# Side-chain replacements in a nanobody directed at a bacterial RNase H domain

The site on this bacterial RNase H type-1 domain-containing protein posed a mixed chemical problem. A binder had to satisfy asparagine side chains and exposed backbone, cover a leucine-rich patch, and accommodate neighboring positive and negative charges.

Target sequence: MNFIIYTDGASRGNPGQSACGIVIQSPDGVIWVQDGKYLGITTNNVAEYHAVLWACQRLISDFTKHLPTSVEFRLDSLLLASQLSGKYKVKNANLQVLHQQIKELEKNLGQVTYNYTPRANNFLADKMANMVLDKQLSA

Starting nanobody: QVQLQESGGGLVQAGGSLRLSCAASGNIRRNDEFGWYRQAPGKEREFVAAINYEGDSMYADSVKGRFTISRDNAKNTVYLQMNSLKPEDTAVYYCASINTGYWGQGTQVTVSS

Predicted starting complex, target first:
Amino acid sequence: MNFIIYTDGASRGNPGQSACGIVIQSPDGVIWVQDGKYLGITTNNVAEYHAVLWACQRLISDFTKHLPTSVEFRLDSLLLASQLSGKYKVKNANLQVLHQQIKELEKNLGQVTYNYTPRANNFLADKMANMVLDKQLSA
Amino acid sequence: QVQLQESGGGLVQAGGSLRLSCAASGNIRRNDEFGWYRQAPGKEREFVAAINYEGDSMYADSVKGRFTISRDNAKNTVYLQMNSLKPEDTAVYYCASINTGYWGQGTQVTVSS
């Protein structure tokens, strides 16, 4: 199966209360997964990397009968897309750990690409992350 | 909506230095990334450098080691320190809010031989 995945991390403070959001869909726009996850206290970049990691885990767990042949991640961060594409080195130690975990899971996902997308095109993943934070902080 | 105002452009001799500033205002979020692009006459606009809130930076190969991008999160201001300037660095330099697609009006940098 071919997937397009939108991911976003959100943080209220840096570090601060953080969440991630994912949207896993087919190229024709059918949404298979639309979800958010509270992460606790962390940074924006760590939350974004957790979104990618979580999406990889969901692909592996939720689509066991139909292995991915291609996966295109869409991120609204140019720097993180460049790091995950291997075009720029990851210097932050916390991000290096997550980067390595993501690269290990990629081995099960066929062809994986990471592309920058403008924030306006990433609104649903952003919404999922912020809805989780709004619920967490109002409780 | 993000508004961007560049400053610090001008005429400088080859081998010299110049510091550009970009004041950002409006709806600015912590995960906003800012950058500098440049456009020489008759050429396409090209990427120069980018920086995120946490200070991670990225540079075009043509400026690595000569240019330094930095940001002051309290002032919502992004800087480009340009050292060892060359005539081929002559361009209009644009500040951008990369992930939102807003641009400044640009500032001219002219490097004379």

All structures and outcomes were computed rather than measured, and real binding may differ. Residues were numbered sequentially along each chain, not by an antibody scheme. Each step altered the template, meaning the best binder design up to that point.

## Step 1: asparagine 52 to tyrosine, asparagine 99 to histidine

The predicted effect of this pair was strongly unfavorable for binding. In CDR2, Asn52 had grazed target Asn45 and Leu79; in CDR3, Asn99 had rested against target Asp76 and shared a backbone hydrogen bond with target Arg119. The variant could not be placed reliably. Either ring may have caused crowding.

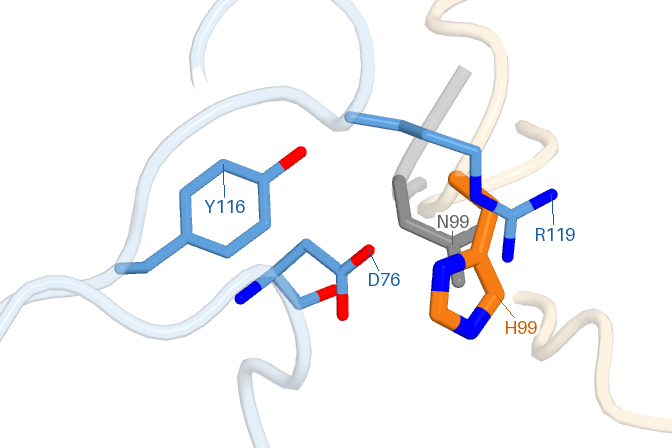
Asparagine 99 to histidine, overlaid on the template pose, with the old side chain gray, the new one orange, and target Asp76, Tyr116 and Arg119 blue. Only one of the repeated predictions is pictured each time, with dashes for its possible hydrogen bonds; a bond that most other predictions lack is treated as absent in the text.

## Step 2: isoleucine 51 to proline

This variant was predicted to underperform the template by a wide margin. Ile51 in CDR2 had no steady target contact, yet its replacement left no dependable pose. Proline, which lacks a backbone amide hydrogen, may have distorted the loop's support.

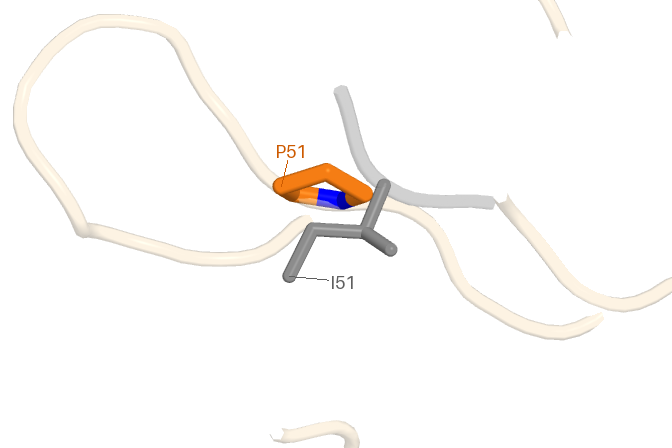
Isoleucine 51 to proline, with no target residue near enough to draw.

## Step 3: asparagine 52 to glycine

Applied to the template, this replacement was predicted to favor binding and was carried forward. Asn52 had brushed target Asn45 and Leu79, whereas Gly52 brushed only Leu79, and binder Asn31 gained packing against target Asn44. Removing a marginal side chain may have let neighboring residues settle closer.

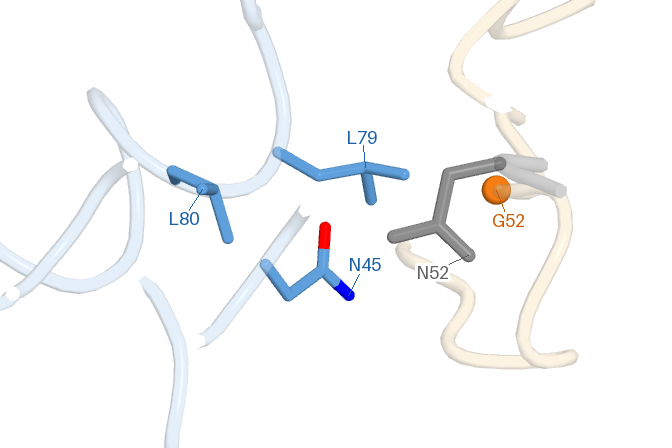
Asparagine 52 to glycine, beside target Asn45, Leu79 and Leu80.

## Step 4: aspartate 56 to glycine, tyrosine 59 to glycine

The computed effect of these CDR2 replacements was highly unfavorable for binding. Asp56 had only skimmed target Asn45, Leu79 and Leu80, as Tyr59 had target Tyr88, but no reliable complex emerged without them. Two additional glycines may have made the loop too flexible.

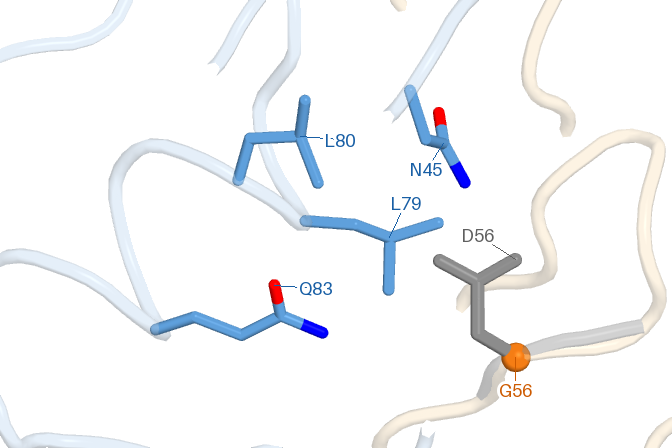
Aspartate 56 to glycine, overlaid on the template pose near target Asn45, Leu79, Leu80 and Gln83.

## Step 5: arginine 29 to aspartate, arginine 30 to asparagine

This CDR1 variant outperformed the template in predicted binding and succeeded it. Arg29 had formed a salt bridge with target Asp126 while lying against the like-charged target Arg119; Asp29 merely grazed Arg119. Arg30 had rested on target Gly13, whereas Asn30 hydrogen-bonded to that residue's backbone, packed against target Asn14 and bonded to it through its own backbone. Binder Glu54 also gained contact with target Thr43. Either reduced repulsion or the new hydrogen bonds could have explained the gain.

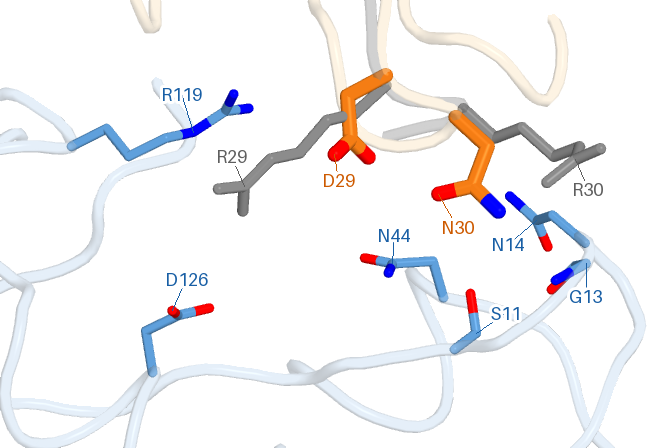
Arginine 29 to aspartate and arginine 30 to asparagine, with target Gly13, Asn14, Arg119 and Asp126.

## Step 6: threonine 100 to aspartate

Applied to the template, this CDR3 replacement was predicted to be binding-neutral and was not kept. Asp100 turned a faint contact with target Arg119 into a salt bridge. The cost of desolvating the carboxylate may have offset the attraction.

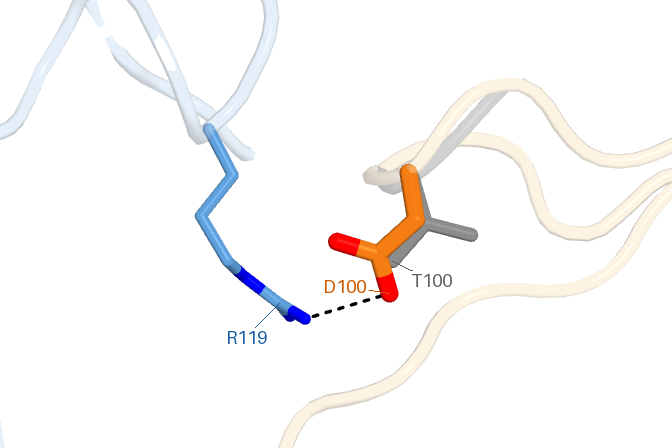
Threonine 100 to aspartate, beside target Arg119.

## Step 7: asparagine 99 to aspartate

The expected effect was strongly unfavorable for binding. Asn99 had hydrogen-bonded to the backbones of target Asp76 and Arg119 and packed against the latter. Asp99 made only glancing contacts, and binder Asn30 lost its hold on target Gly13 and Asn14. Although similar in shape, aspartate lacks the amide's hydrogen-bond donor and was probably repelled by target Asp76.

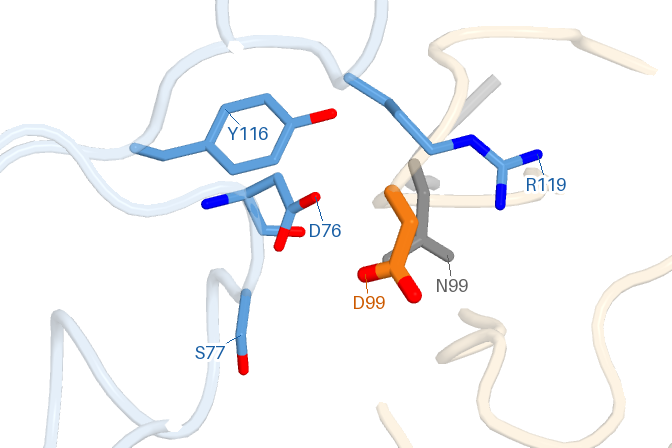
Asparagine 99 to aspartate, among target Asp76, Ser77, Tyr116 and Arg119.

## Step 8: asparagine 31 to aspartate, aspartate 32 to tryptophan

This CDR1 variant was predicted to underperform the template. Asn31 had packed against target Asn44, and Asp32 had formed a salt bridge with target Arg119. Asp31 scarcely reached that arginine, Trp32 found no steady partner, and binder Asn99 lost its bond to target Asp76. The decline could not be assigned to either replacement alone.

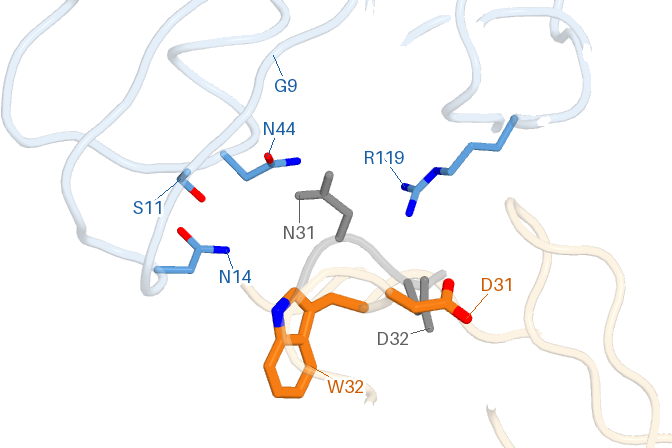
Asparagine 31 to aspartate and aspartate 32 to tryptophan, with target Asn14, Asn44 and Arg119.

## Step 9: glycine 52 to arginine, threonine 100 to alanine

Applied to the template, this pair was predicted to disfavor binding heavily. Gly52 and Thr100 had lightly touched target Leu79 and Arg119, respectively, and the variant had no trustworthy pose. A long, charged side chain beside the leucine was a plausible cause, though it was not tested alone.

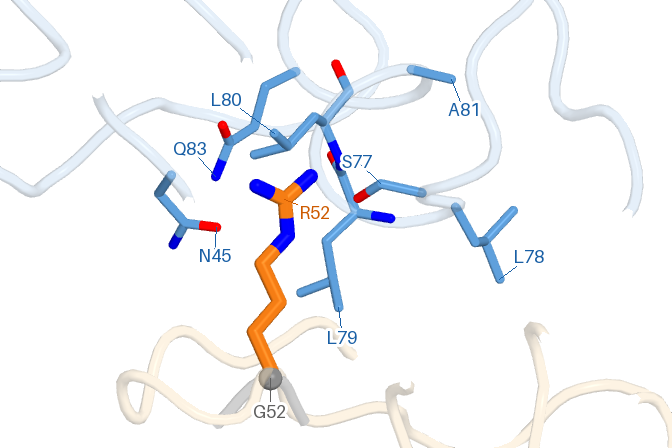
Glycine 52 to arginine, overlaid on the template pose near target Asn45, Leu78, Leu79 and Leu80.

## Step 10: aspartate 56 to serine

The modelled effect was very unfavorable for binding. In this template, Asp56 had hydrogen-bonded to target Asn45; with serine, the binder could not be positioned confidently. The shorter, neutral side chain was perhaps unable to stand in for the carboxylate.

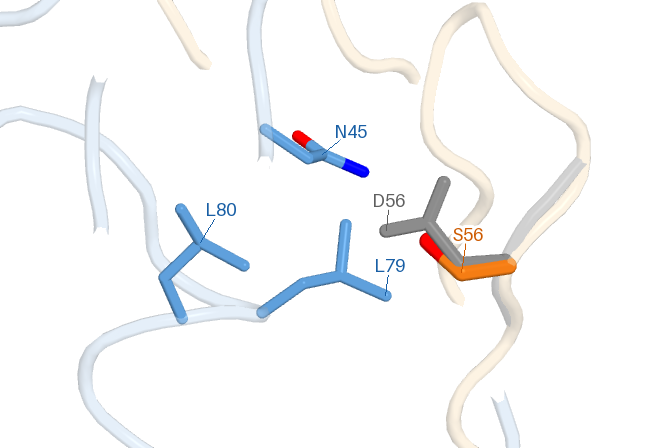
Aspartate 56 to serine, overlaid on the template pose near target Asn45, Leu79 and Leu80.

## Step 11: alanine 50 to glycine

This CDR2 variant fell far below the template in predicted binding. Ala50 had just reached target Leu79, while Gly50 made no steady contact. Binder Glu33, Phe47 and Asp56 gained contacts at target Leu78 or Leu79, but binder Asn30 lost target Gly13 and Asn14. The binder may have tilted toward the leucines at the expense of CDR1.

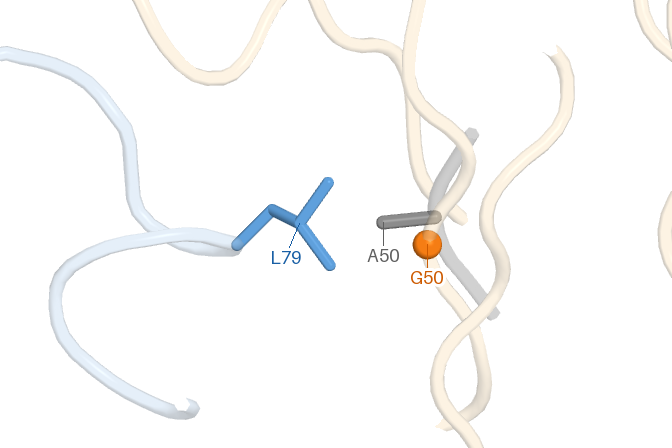
Alanine 50 to glycine, beside target Leu79.

## Step 12: glutamate 33 to proline

Applied to the template, this CDR1 replacement was expected to disfavor binding severely. Glu33 had hydrogen-bonded to target Ser77 and the Leu78 backbone while packing against target Ser77 and Leu79. No credible pose remained with proline, which cannot supply those side-chain bonds and may also have bent the loop.

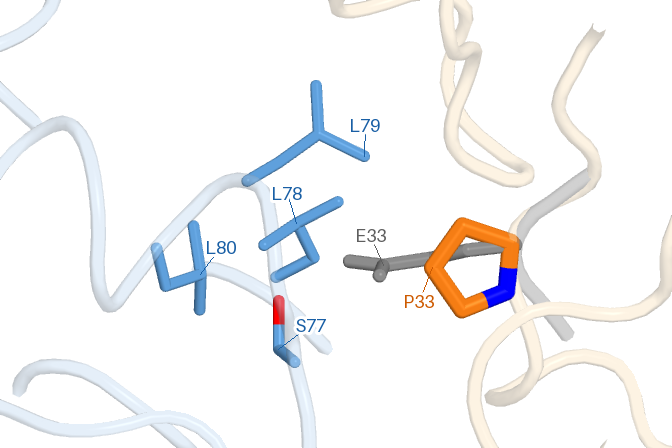
Glutamate 33 to proline, overlaid on the template pose near target Ser77, Leu78, Leu79 and Leu80.

## Step 13: aspartate 32 to glutamate, threonine 100 to aspartate

The predicted effect was neutral for binding, and the template was retained. Glu32 preserved the salt bridge to target Arg119, Asp100 added another where threonine had made slight contact, and binder Glu33 gained a bond to the target Leu79 backbone. As in step 6, extra charge pairing brought no evident benefit.

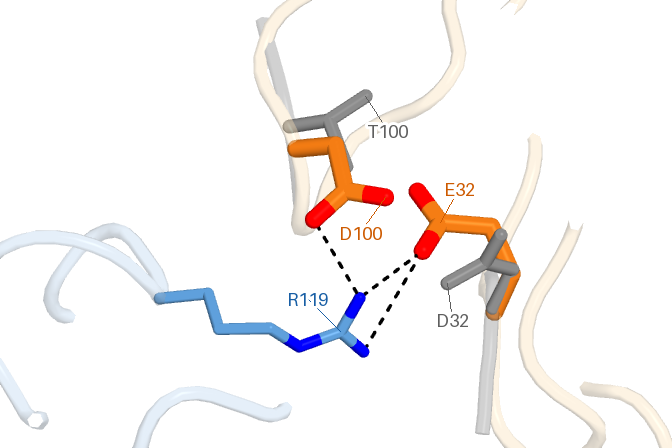
Aspartate 32 to glutamate and threonine 100 to aspartate, around target Arg119.

## Step 14: glycine 52 to proline

This variant was computed to underperform the template greatly. Gly52 had only brushed target Leu79, yet proline left the binding orientation unresolved. The position probably needed a small side chain or a backbone shape that proline could not adopt.

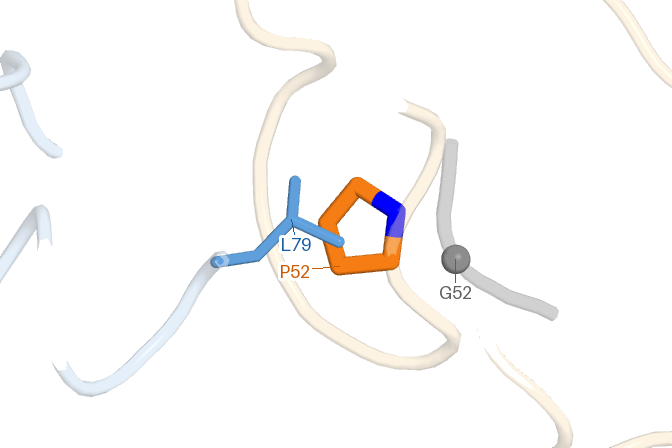
Glycine 52 to proline, overlaid on the template pose beside target Leu79.

## Step 15: aspartate 29 to arginine

Applied to the template, this reversion was predicted to favor binding and was kept. Asp29 had hardly touched target Arg119, whereas Arg29 again lay against it and formed a salt bridge with target Asp126. These contacts apparently outweighed the like-charge repulsion. The design now differed from the step 3 variant only by Asn30, which identified that residue as the useful part of step 5.

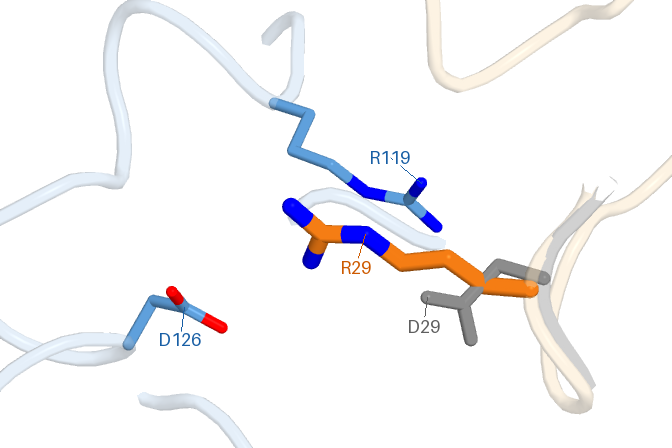
Aspartate 29 to arginine, with target Arg119 and Asp126.

## Step 16: tyrosine 53 to glycine

The predicted effect of this CDR2 replacement was strongly unfavorable for binding. Tyr53 had rested against target Asn14, whereas Gly53 had no lasting contact. Binder Glu33 and Asp56 gained contacts with target Leu79, but binder Asn30 came away from target Gly13 and Asn14, much as in step 11. The aromatic ring may have helped hold the binder against that target loop.

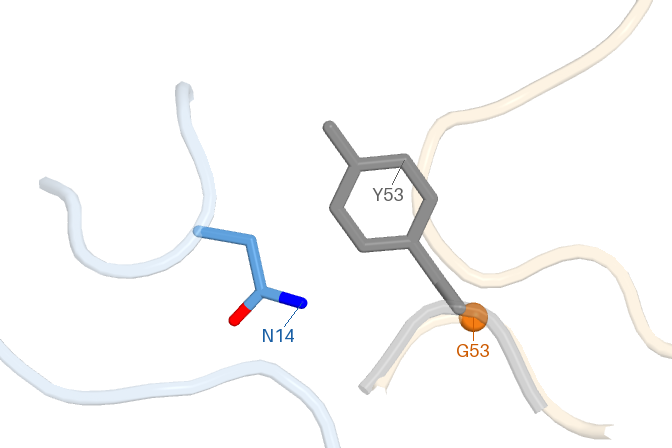
Tyrosine 53 to glycine, beside target Asn14.

## The final design: arginine 30 to asparagine, asparagine 52 to glycine

The best design was that of step 15: QVQLQESGGGLVQAGGSLRLSCAASGNIRNNDEFGWYRQAPGKEREFVAAIGYEGDSMYADSVKGRFTISRDNAKNTVYLQMNSLKPEDTAVYYCASINTGYWGQGTQVTVSS

With these two replacements, its predicted binding was far better than that of the starting nanobody, although the interface was modelled with only moderate confidence.

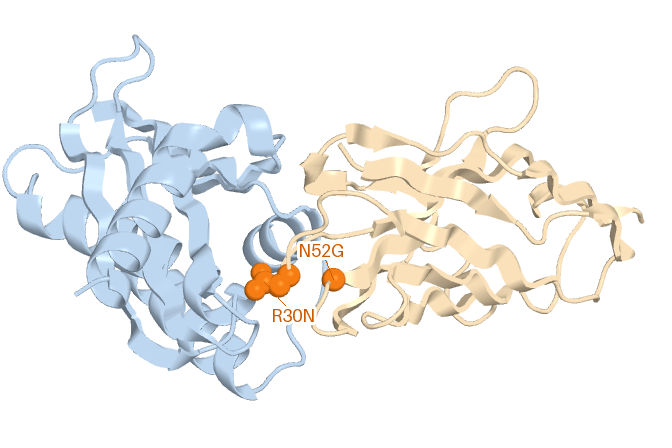
The final complex, with the target pale blue, the binder pale orange, and side chains differing from the start as orange spheres.

The predictions favored short amides at binder positions 30 and 31, facing the target's Ser11 to Asn14 segment and Asn44, and at position 99, facing the target Asp76 backbone. They favored carboxylates at binder position 33, beside target Ser77 and Leu78, and at 56, beside target Asn45. Either acidic residue appeared to serve at 32 opposite target Arg119, while arginine at 29 reached target Asp126. Binder Glu54 bonded to the target's asparagine cluster, and binder Met58 and Ile98 covered target Leu78, but these three were never varied.

Within CDR2, glycine was the best residue tried at 52, whereas alanine at 50 and tyrosine at 53 were much preferred to it. The predictions argued against proline at 33, 51 or 52, serine at 56, aspartate at 99 and, less certainly, bulk at 52. A second salt bridge to target Arg119 offered no expected gain, while every variant modelled as losing the contacts of binder Asn30 with target Gly13 and Asn14 fared much worse.